# Fitting a minibinder to a BON domain

This site mixes aromatic and aliphatic side chains with amides, positive charges and exposed backbone. A binder has to cover the greasy surfaces while accommodating the polar groups between them.

The target is a BON domain-containing protein from Planctomycetaceae, and the binder is a helical, 73-residue miniprotein. All structures are models, and their binding effects are predicted rather than measured.

Target sequence: MKLQNKPRIPLHSHSDLQLTSQIRRRLQSTGYAGLTSIWIEVHSGEVFLEGTVDSYFLKQMAQVRVLAMSDVRKVYNTIIVSSPGPCPK

Starting binder: SKKVDLSDYSEKELQAARSFVDNLREIVEEYGDPREALREIERMMEGFAKGVDDKLLRLFYYALMEFLRKVMN

A model of the two together, with the target as the first chain:
Amino acid sequence: MKLQNKPRIPLHSHSDLQLTSQIRRRLQSTGYAGLTSIWIEVHSGEVFLEGTVDSYFLKQMAQVRVLAMSDVRKVYNTIIVSSPGPCPK
Amino acid sequence: SKKVDLSDYSEKELQAARSFVDNLREIVEEYGDPREALREIERMMEGFAKGVDDKLLRLFYYALMEFLRKVMN
């Protein structure tokens, strides 16, 4: 198996993994439990956010917090709001 | 001045504002009662007042006012 000897892994994959971990930690540090289960994928500094939250506030806060990071170029936010009705949680 | 000048905002900030307007549109479409939609928008803005910096908050308020002007016309 040649992967352990620094095989041909695209440079973006390495940087992407580091940024993914940083994003996860930043979202977890917000104190909003709803942001801890968001799916994060990174491709060349472009960030894809997916999952479900229970308010539009949380969806937008994920966007804002991730975009504030210097290594993030753009955010594609496809998070679904599951409880937008008159009795939000 | 204290007015919102869009040239003072980075592309990332403008992207956040566009995402915010998309959320406003979704709220209006999902809430059948306009009063409930405005109440949800108000809750969101109250959260932003505590969670985003003042420069971005001003941009969100600007975007909200422009959105409401179009919806009410």

Each mutant is compared with the parent, the best design so far, and a mutation carries forward only where stated. Residues belong to the binder unless marked as the target's.

## Around the target's helix and neighboring strand

F60, in binder helix 3, rests against target V64. How does F60Y change binding?

Prediction: It leaves binding about as it is. Tyrosine instead contacts and hydrogen-bonds to target Q60, as the backbone of F20 also gains a bond there. The exchange appears to be even.

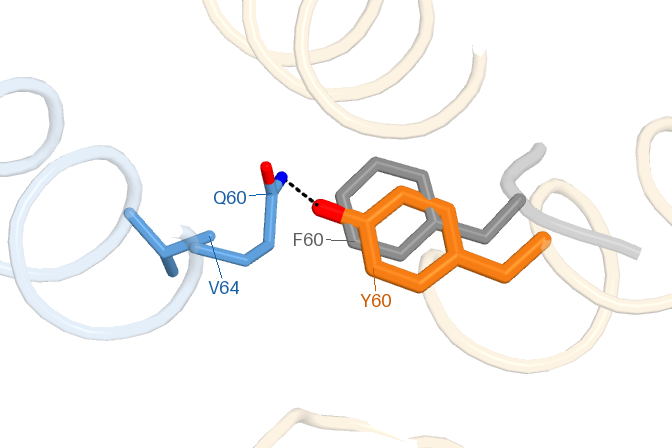
F60Y beside target Q60 and V64, with the old side chain gray, the new one orange and target residues blue. Throughout, dashed lines are the polar contacts of just the one model drawn; the text counts only contacts that most of the models share.

Q15, in helix 1, touches target L67 and K74 and hydrogen-bonds to the backbone of target V75. Is Q15S worth making?

Prediction: Not for binding, where little change is expected. Serine only grazes target L67, suggesting that the glutamine's contacts add little.

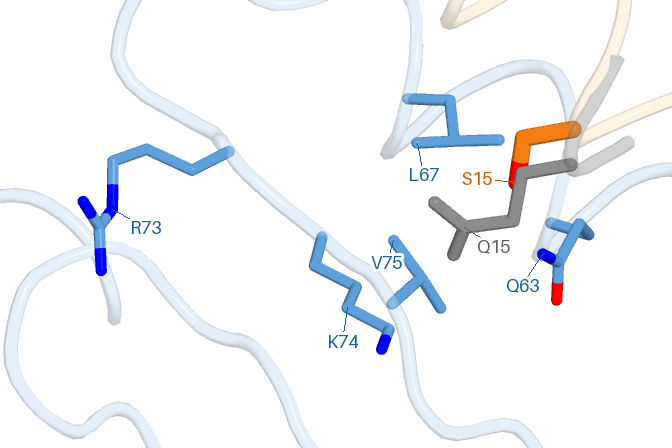
Q15S with target L67, K74 and V75.

E40, in helix 2, brushes target Y56. What is the net effect of E40D?

Prediction: Essentially none. Aspartate just reaches target C87, while E30 settles against target Y56 and E26 loses its salt bridge to target K59. Position 40 seems peripheral.

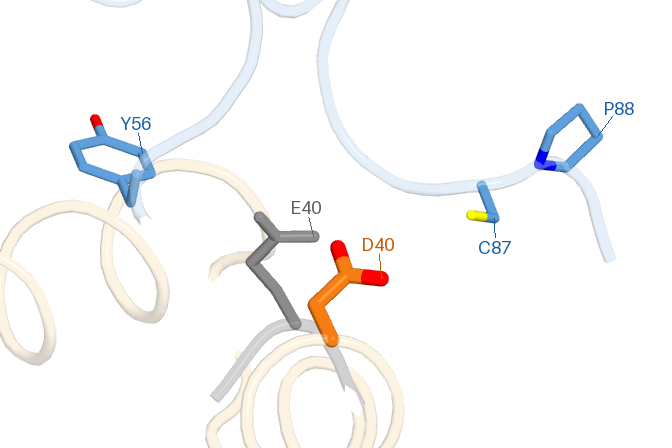
E40D with target Y56, C87 and P88.

M44, in helix 2, lies against target Y56 and F57. What does M44W do to binding?

Prediction: It erodes binding severely. Tryptophan meets the same rings, but E26 loses its salt bridge and V52 leaves target M61. The bulky indole may disturb the surrounding fit.

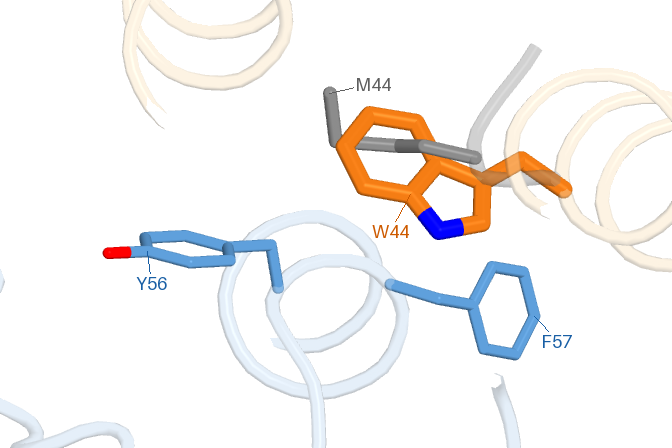
M44W with target Y56 and F57.

E26, in helix 1, touches target Y56 and pairs with the charge of target K59. Is E26R worthwhile?

Prediction: Not for binding, which should stay similar. Arginine keeps the ring contact but places like charges together. K12 and E30 gain contacts while Q15 and S19 lose some, and the salt bridge appears dispensable.

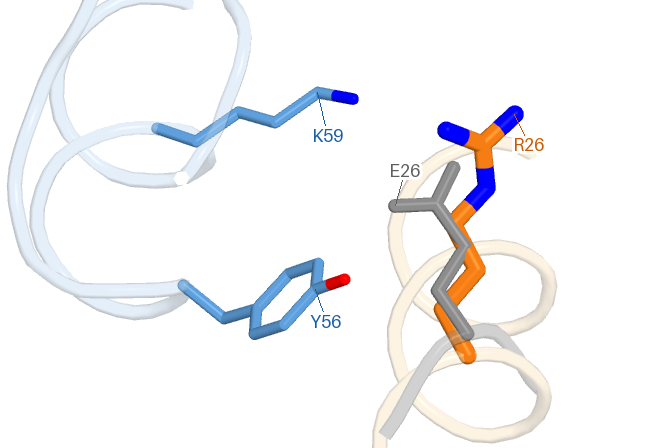
E26R with target Y56 and K59.

## Along binder helix 1

S19 hydrogen-bonds to target Q60 and sits against target Q63. What is the net effect of S19A?

Prediction: A gain in binding, and S19A enters the parent. Alanine retains the contact with target Q63 and gives up the hydrogen bond. Its stronger preference for a helix, or the lower cost of burying a methyl group, may explain the gain.

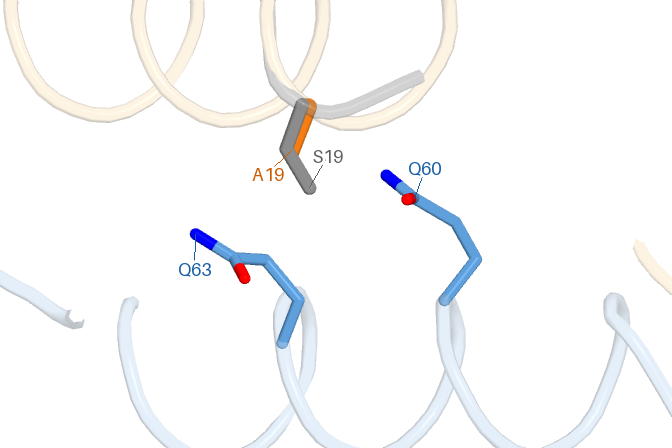
S19A with target Q60 and Q63.

Q15 still reaches target L67, K74 and V75. How does Q15P change binding?

Prediction: It weakens binding sharply. Proline scarcely meets target L67, but the same was true of the tolerated serine. The likelier cause is helix distortion, since proline lacks a backbone NH.

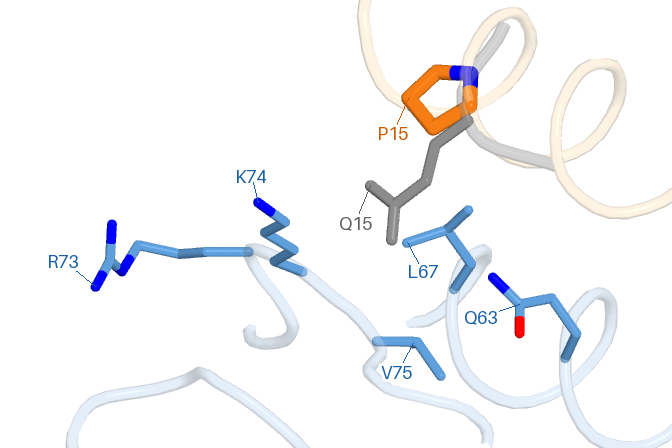
Q15P with target L67, K74 and V75.

N23 leans on target Y56 and hydrogen-bonds to target Q60. Is N23F worth making?

Prediction: Probably not, as binding falls steeply. Phenylalanine contacts target K59, Q60 and N77 but loses both original interactions. A large nonpolar ring seems poorly suited to these polar neighbors.

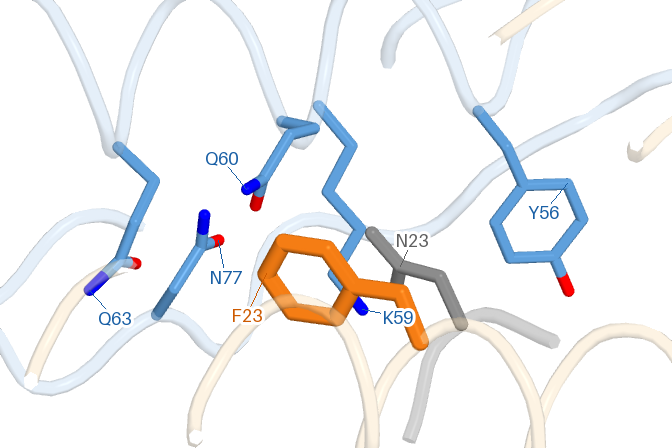
N23F with target Y56, K59, Q60 and N77.

What is the net effect of Q15F, which replaces the glutamine contacting target L67, K74 and V75?

Prediction: No appreciable change. Phenylalanine keeps only target L67, and A19 loses contact with target Q63. This supports the idea that helix shape matters more here than side-chain contacts.

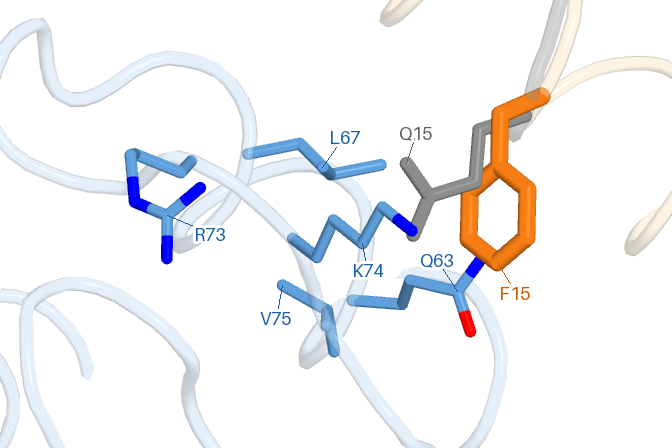
Q15F with target Q63, L67 and K74.

## The target's aromatic patch and flanking loops

G51, in helix 2, makes only glancing contact with target M61 and R65. How does G51E affect binding?

Prediction: It boosts binding, and G51E joins S19A in the parent. Glutamate lies against target Y32, F57 and M61, hydrogen-bonds to that tyrosine and forms a salt bridge with target R65. It plausibly fills vacant space, its methylenes covering nonpolar surface while its carboxylate finds polar partners.

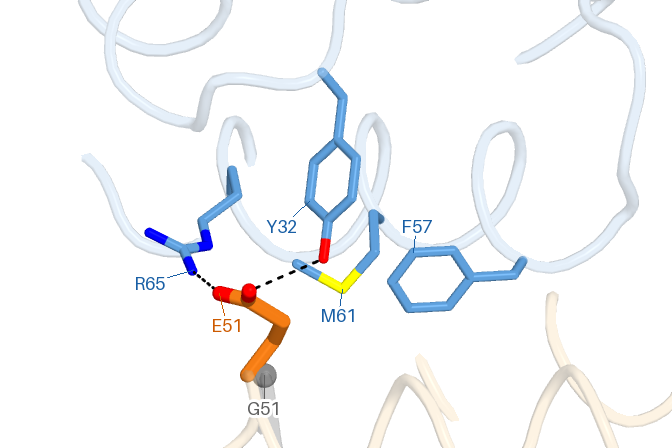
G51E with target Y32, F57, M61 and R65.

K12, in helix 1, rests on target L67 and hydrogen-bonds to the backbone of target L67, M69 and V72. Is K12E worthwhile?

Prediction: Probably not, since binding declines. Glutamate still touches target L67, but the hydrogen bonds vanish. The likely reason is that a carboxylate cannot donate to backbone carbonyls as lysine does.

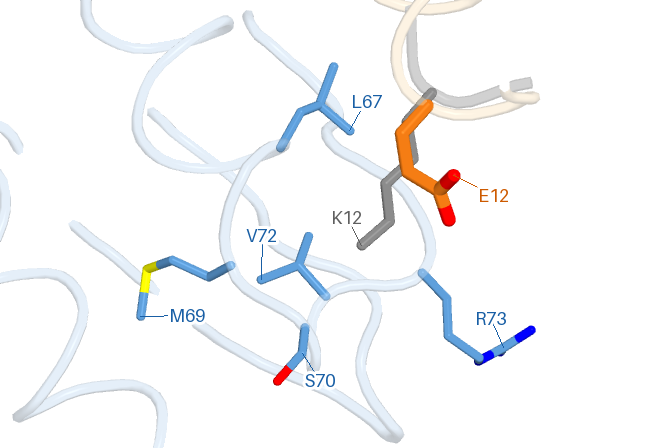
K12E with target L67, M69 and V72.

M44 covers target Y56 and F57. What is the net effect of M44Q?

Prediction: A large loss of binding. Glutamine touches both rings, and Y31 and E36 gain contact with target P86, so contacts alone do not explain it. Together with M44W, this suggests a need for a side chain both nonpolar and slender.

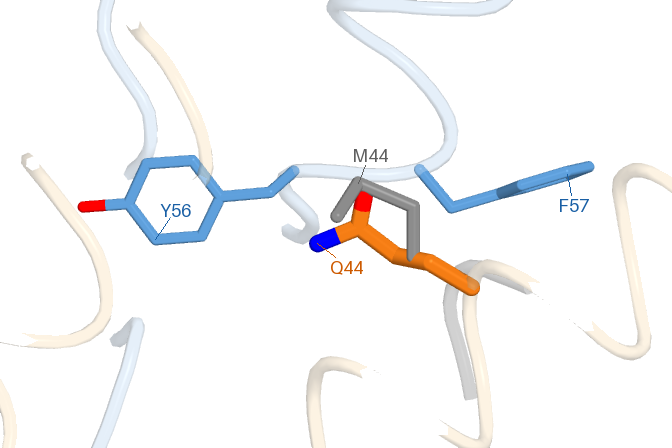
M44Q with target Y56 and F57.

F48, in helix 2, presses against target F57, Q60 and M61. What does F48L do to binding?

Prediction: It strengthens binding, so the parent now carries F48L too. Leucine keeps target F57 and Q60 but releases target M61, while F20 gains packing against target Q60. The smaller side chain may let its neighbors seat better.

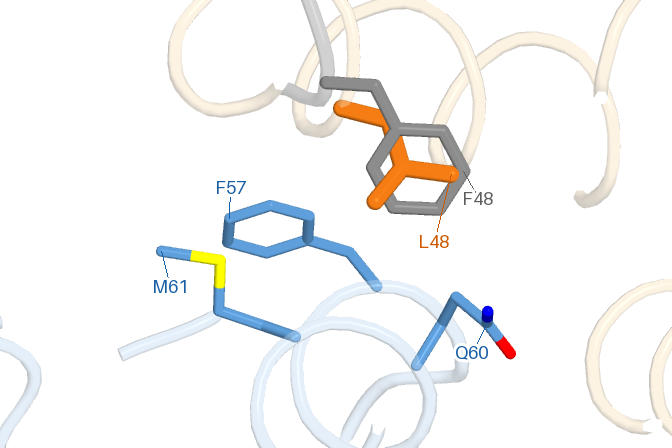
F48L with target F57, Q60 and M61.

## The middle of the interface and its rim

A16, in helix 1, hydrogen-bonds through its backbone to target Q60. Is A16R worth making?

Prediction: Probably not, with a large drop in binding expected. Arginine reaches target L67 and A68, bonding to the leucine's backbone. Hydrogen bonds from positions 16 and 20 to target Q60 disappear, as do those from E26 and E30 to target Y56. The long side chain may displace helix 1.

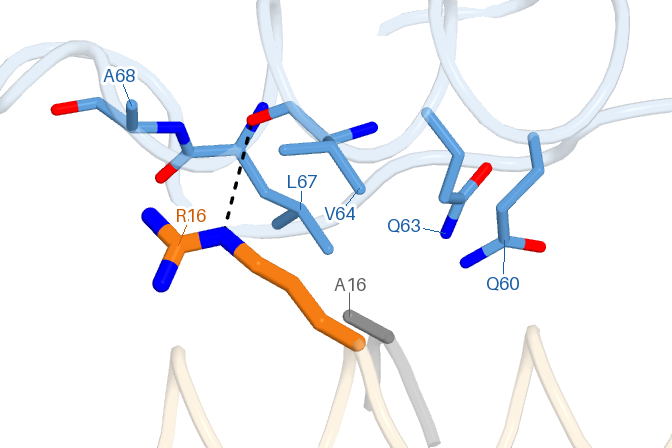
A16R with target Q60, L67 and A68.

R43, in helix 2, skims target P86. What is the net effect of R43H?

Prediction: Binding is about the same. Histidine lightly brushes target S55 and F57, so neither residue seems to contribute much.

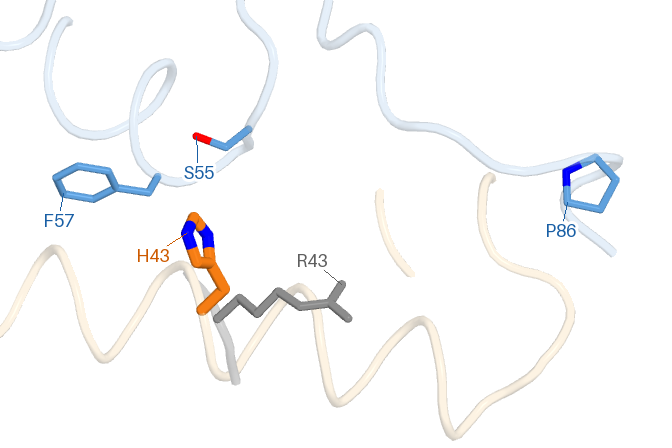
R43H with target S55, F57 and P86.

A19 sits against target Q63. How does A19V change binding?

Prediction: It reduces binding greatly. Valine keeps that contact and N23 gains one with target K59, which leaves the loss unexplained by contacts. Valine's branching may crowd the site, and it favors helices less than alanine does.

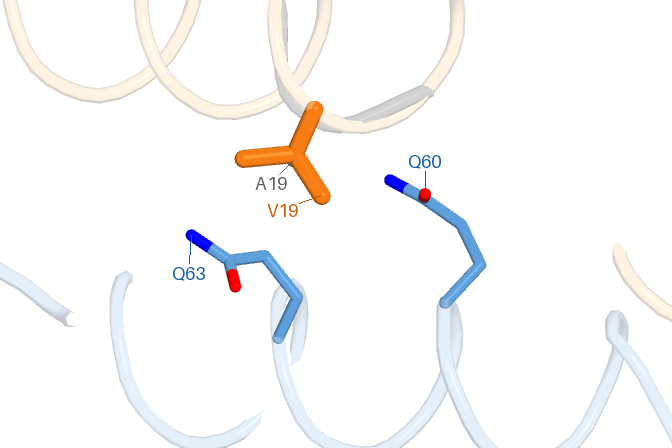
A19V with target Q60 and Q63.

N23 touches target Y56 and hydrogen-bonds to target Q60. Is N23W worthwhile?

Prediction: Probably not, for binding is far weaker. Tryptophan spreads across target Y56, K59, Q60, Q63 and N77, but positions 16, 20 and 23 lose their hydrogen bonds to target Q60. As with phenylalanine, wider contact apparently cannot replace a small, well-placed amide.

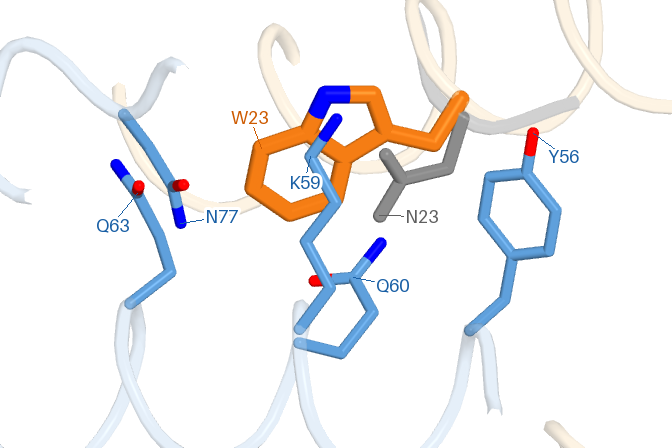
N23W with target Y56, K59, Q60, Q63 and N77.

## The whole interface

The best design combines S19A, F48L and G51E, and is predicted to bind far better than the starting binder, with a confidently modelled interface.

Final binder: SKKVDLSDYSEKELQAARAFVDNLREIVEEYGDPREALREIERMMEGLAKEVDDKLLRLFYYALMEFLRKVMN

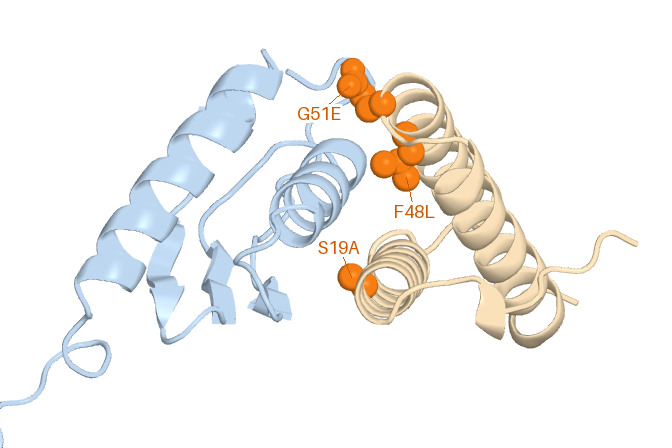
The final complex, with the target pale blue, the binder pale orange and the side chains changed by S19A, F48L and G51E as orange spheres.

The predictions favor a close fit around target Q60 and Q63, with alanine at binder positions 16 and 19 and a small hydrogen-bonding amide at 23. Against target Y56 and F57, they prefer moderately sized nonpolar side chains: methionine at 44 and leucine at 48. On the flanks, they favor lysine at 12 to donate to the target's backbone, and glutamate at 51 to meet target Y32 and R65.

Positions 26, 40, 43 and 60 tolerate the substitution tried at each, and 15 accepts serine or phenylalanine. To preserve predicted binding, avoid glutamate at 12, proline at 15, arginine at 16, valine at 19, large aromatic rings at 23, and either a bulky ring or a polar amide at 44.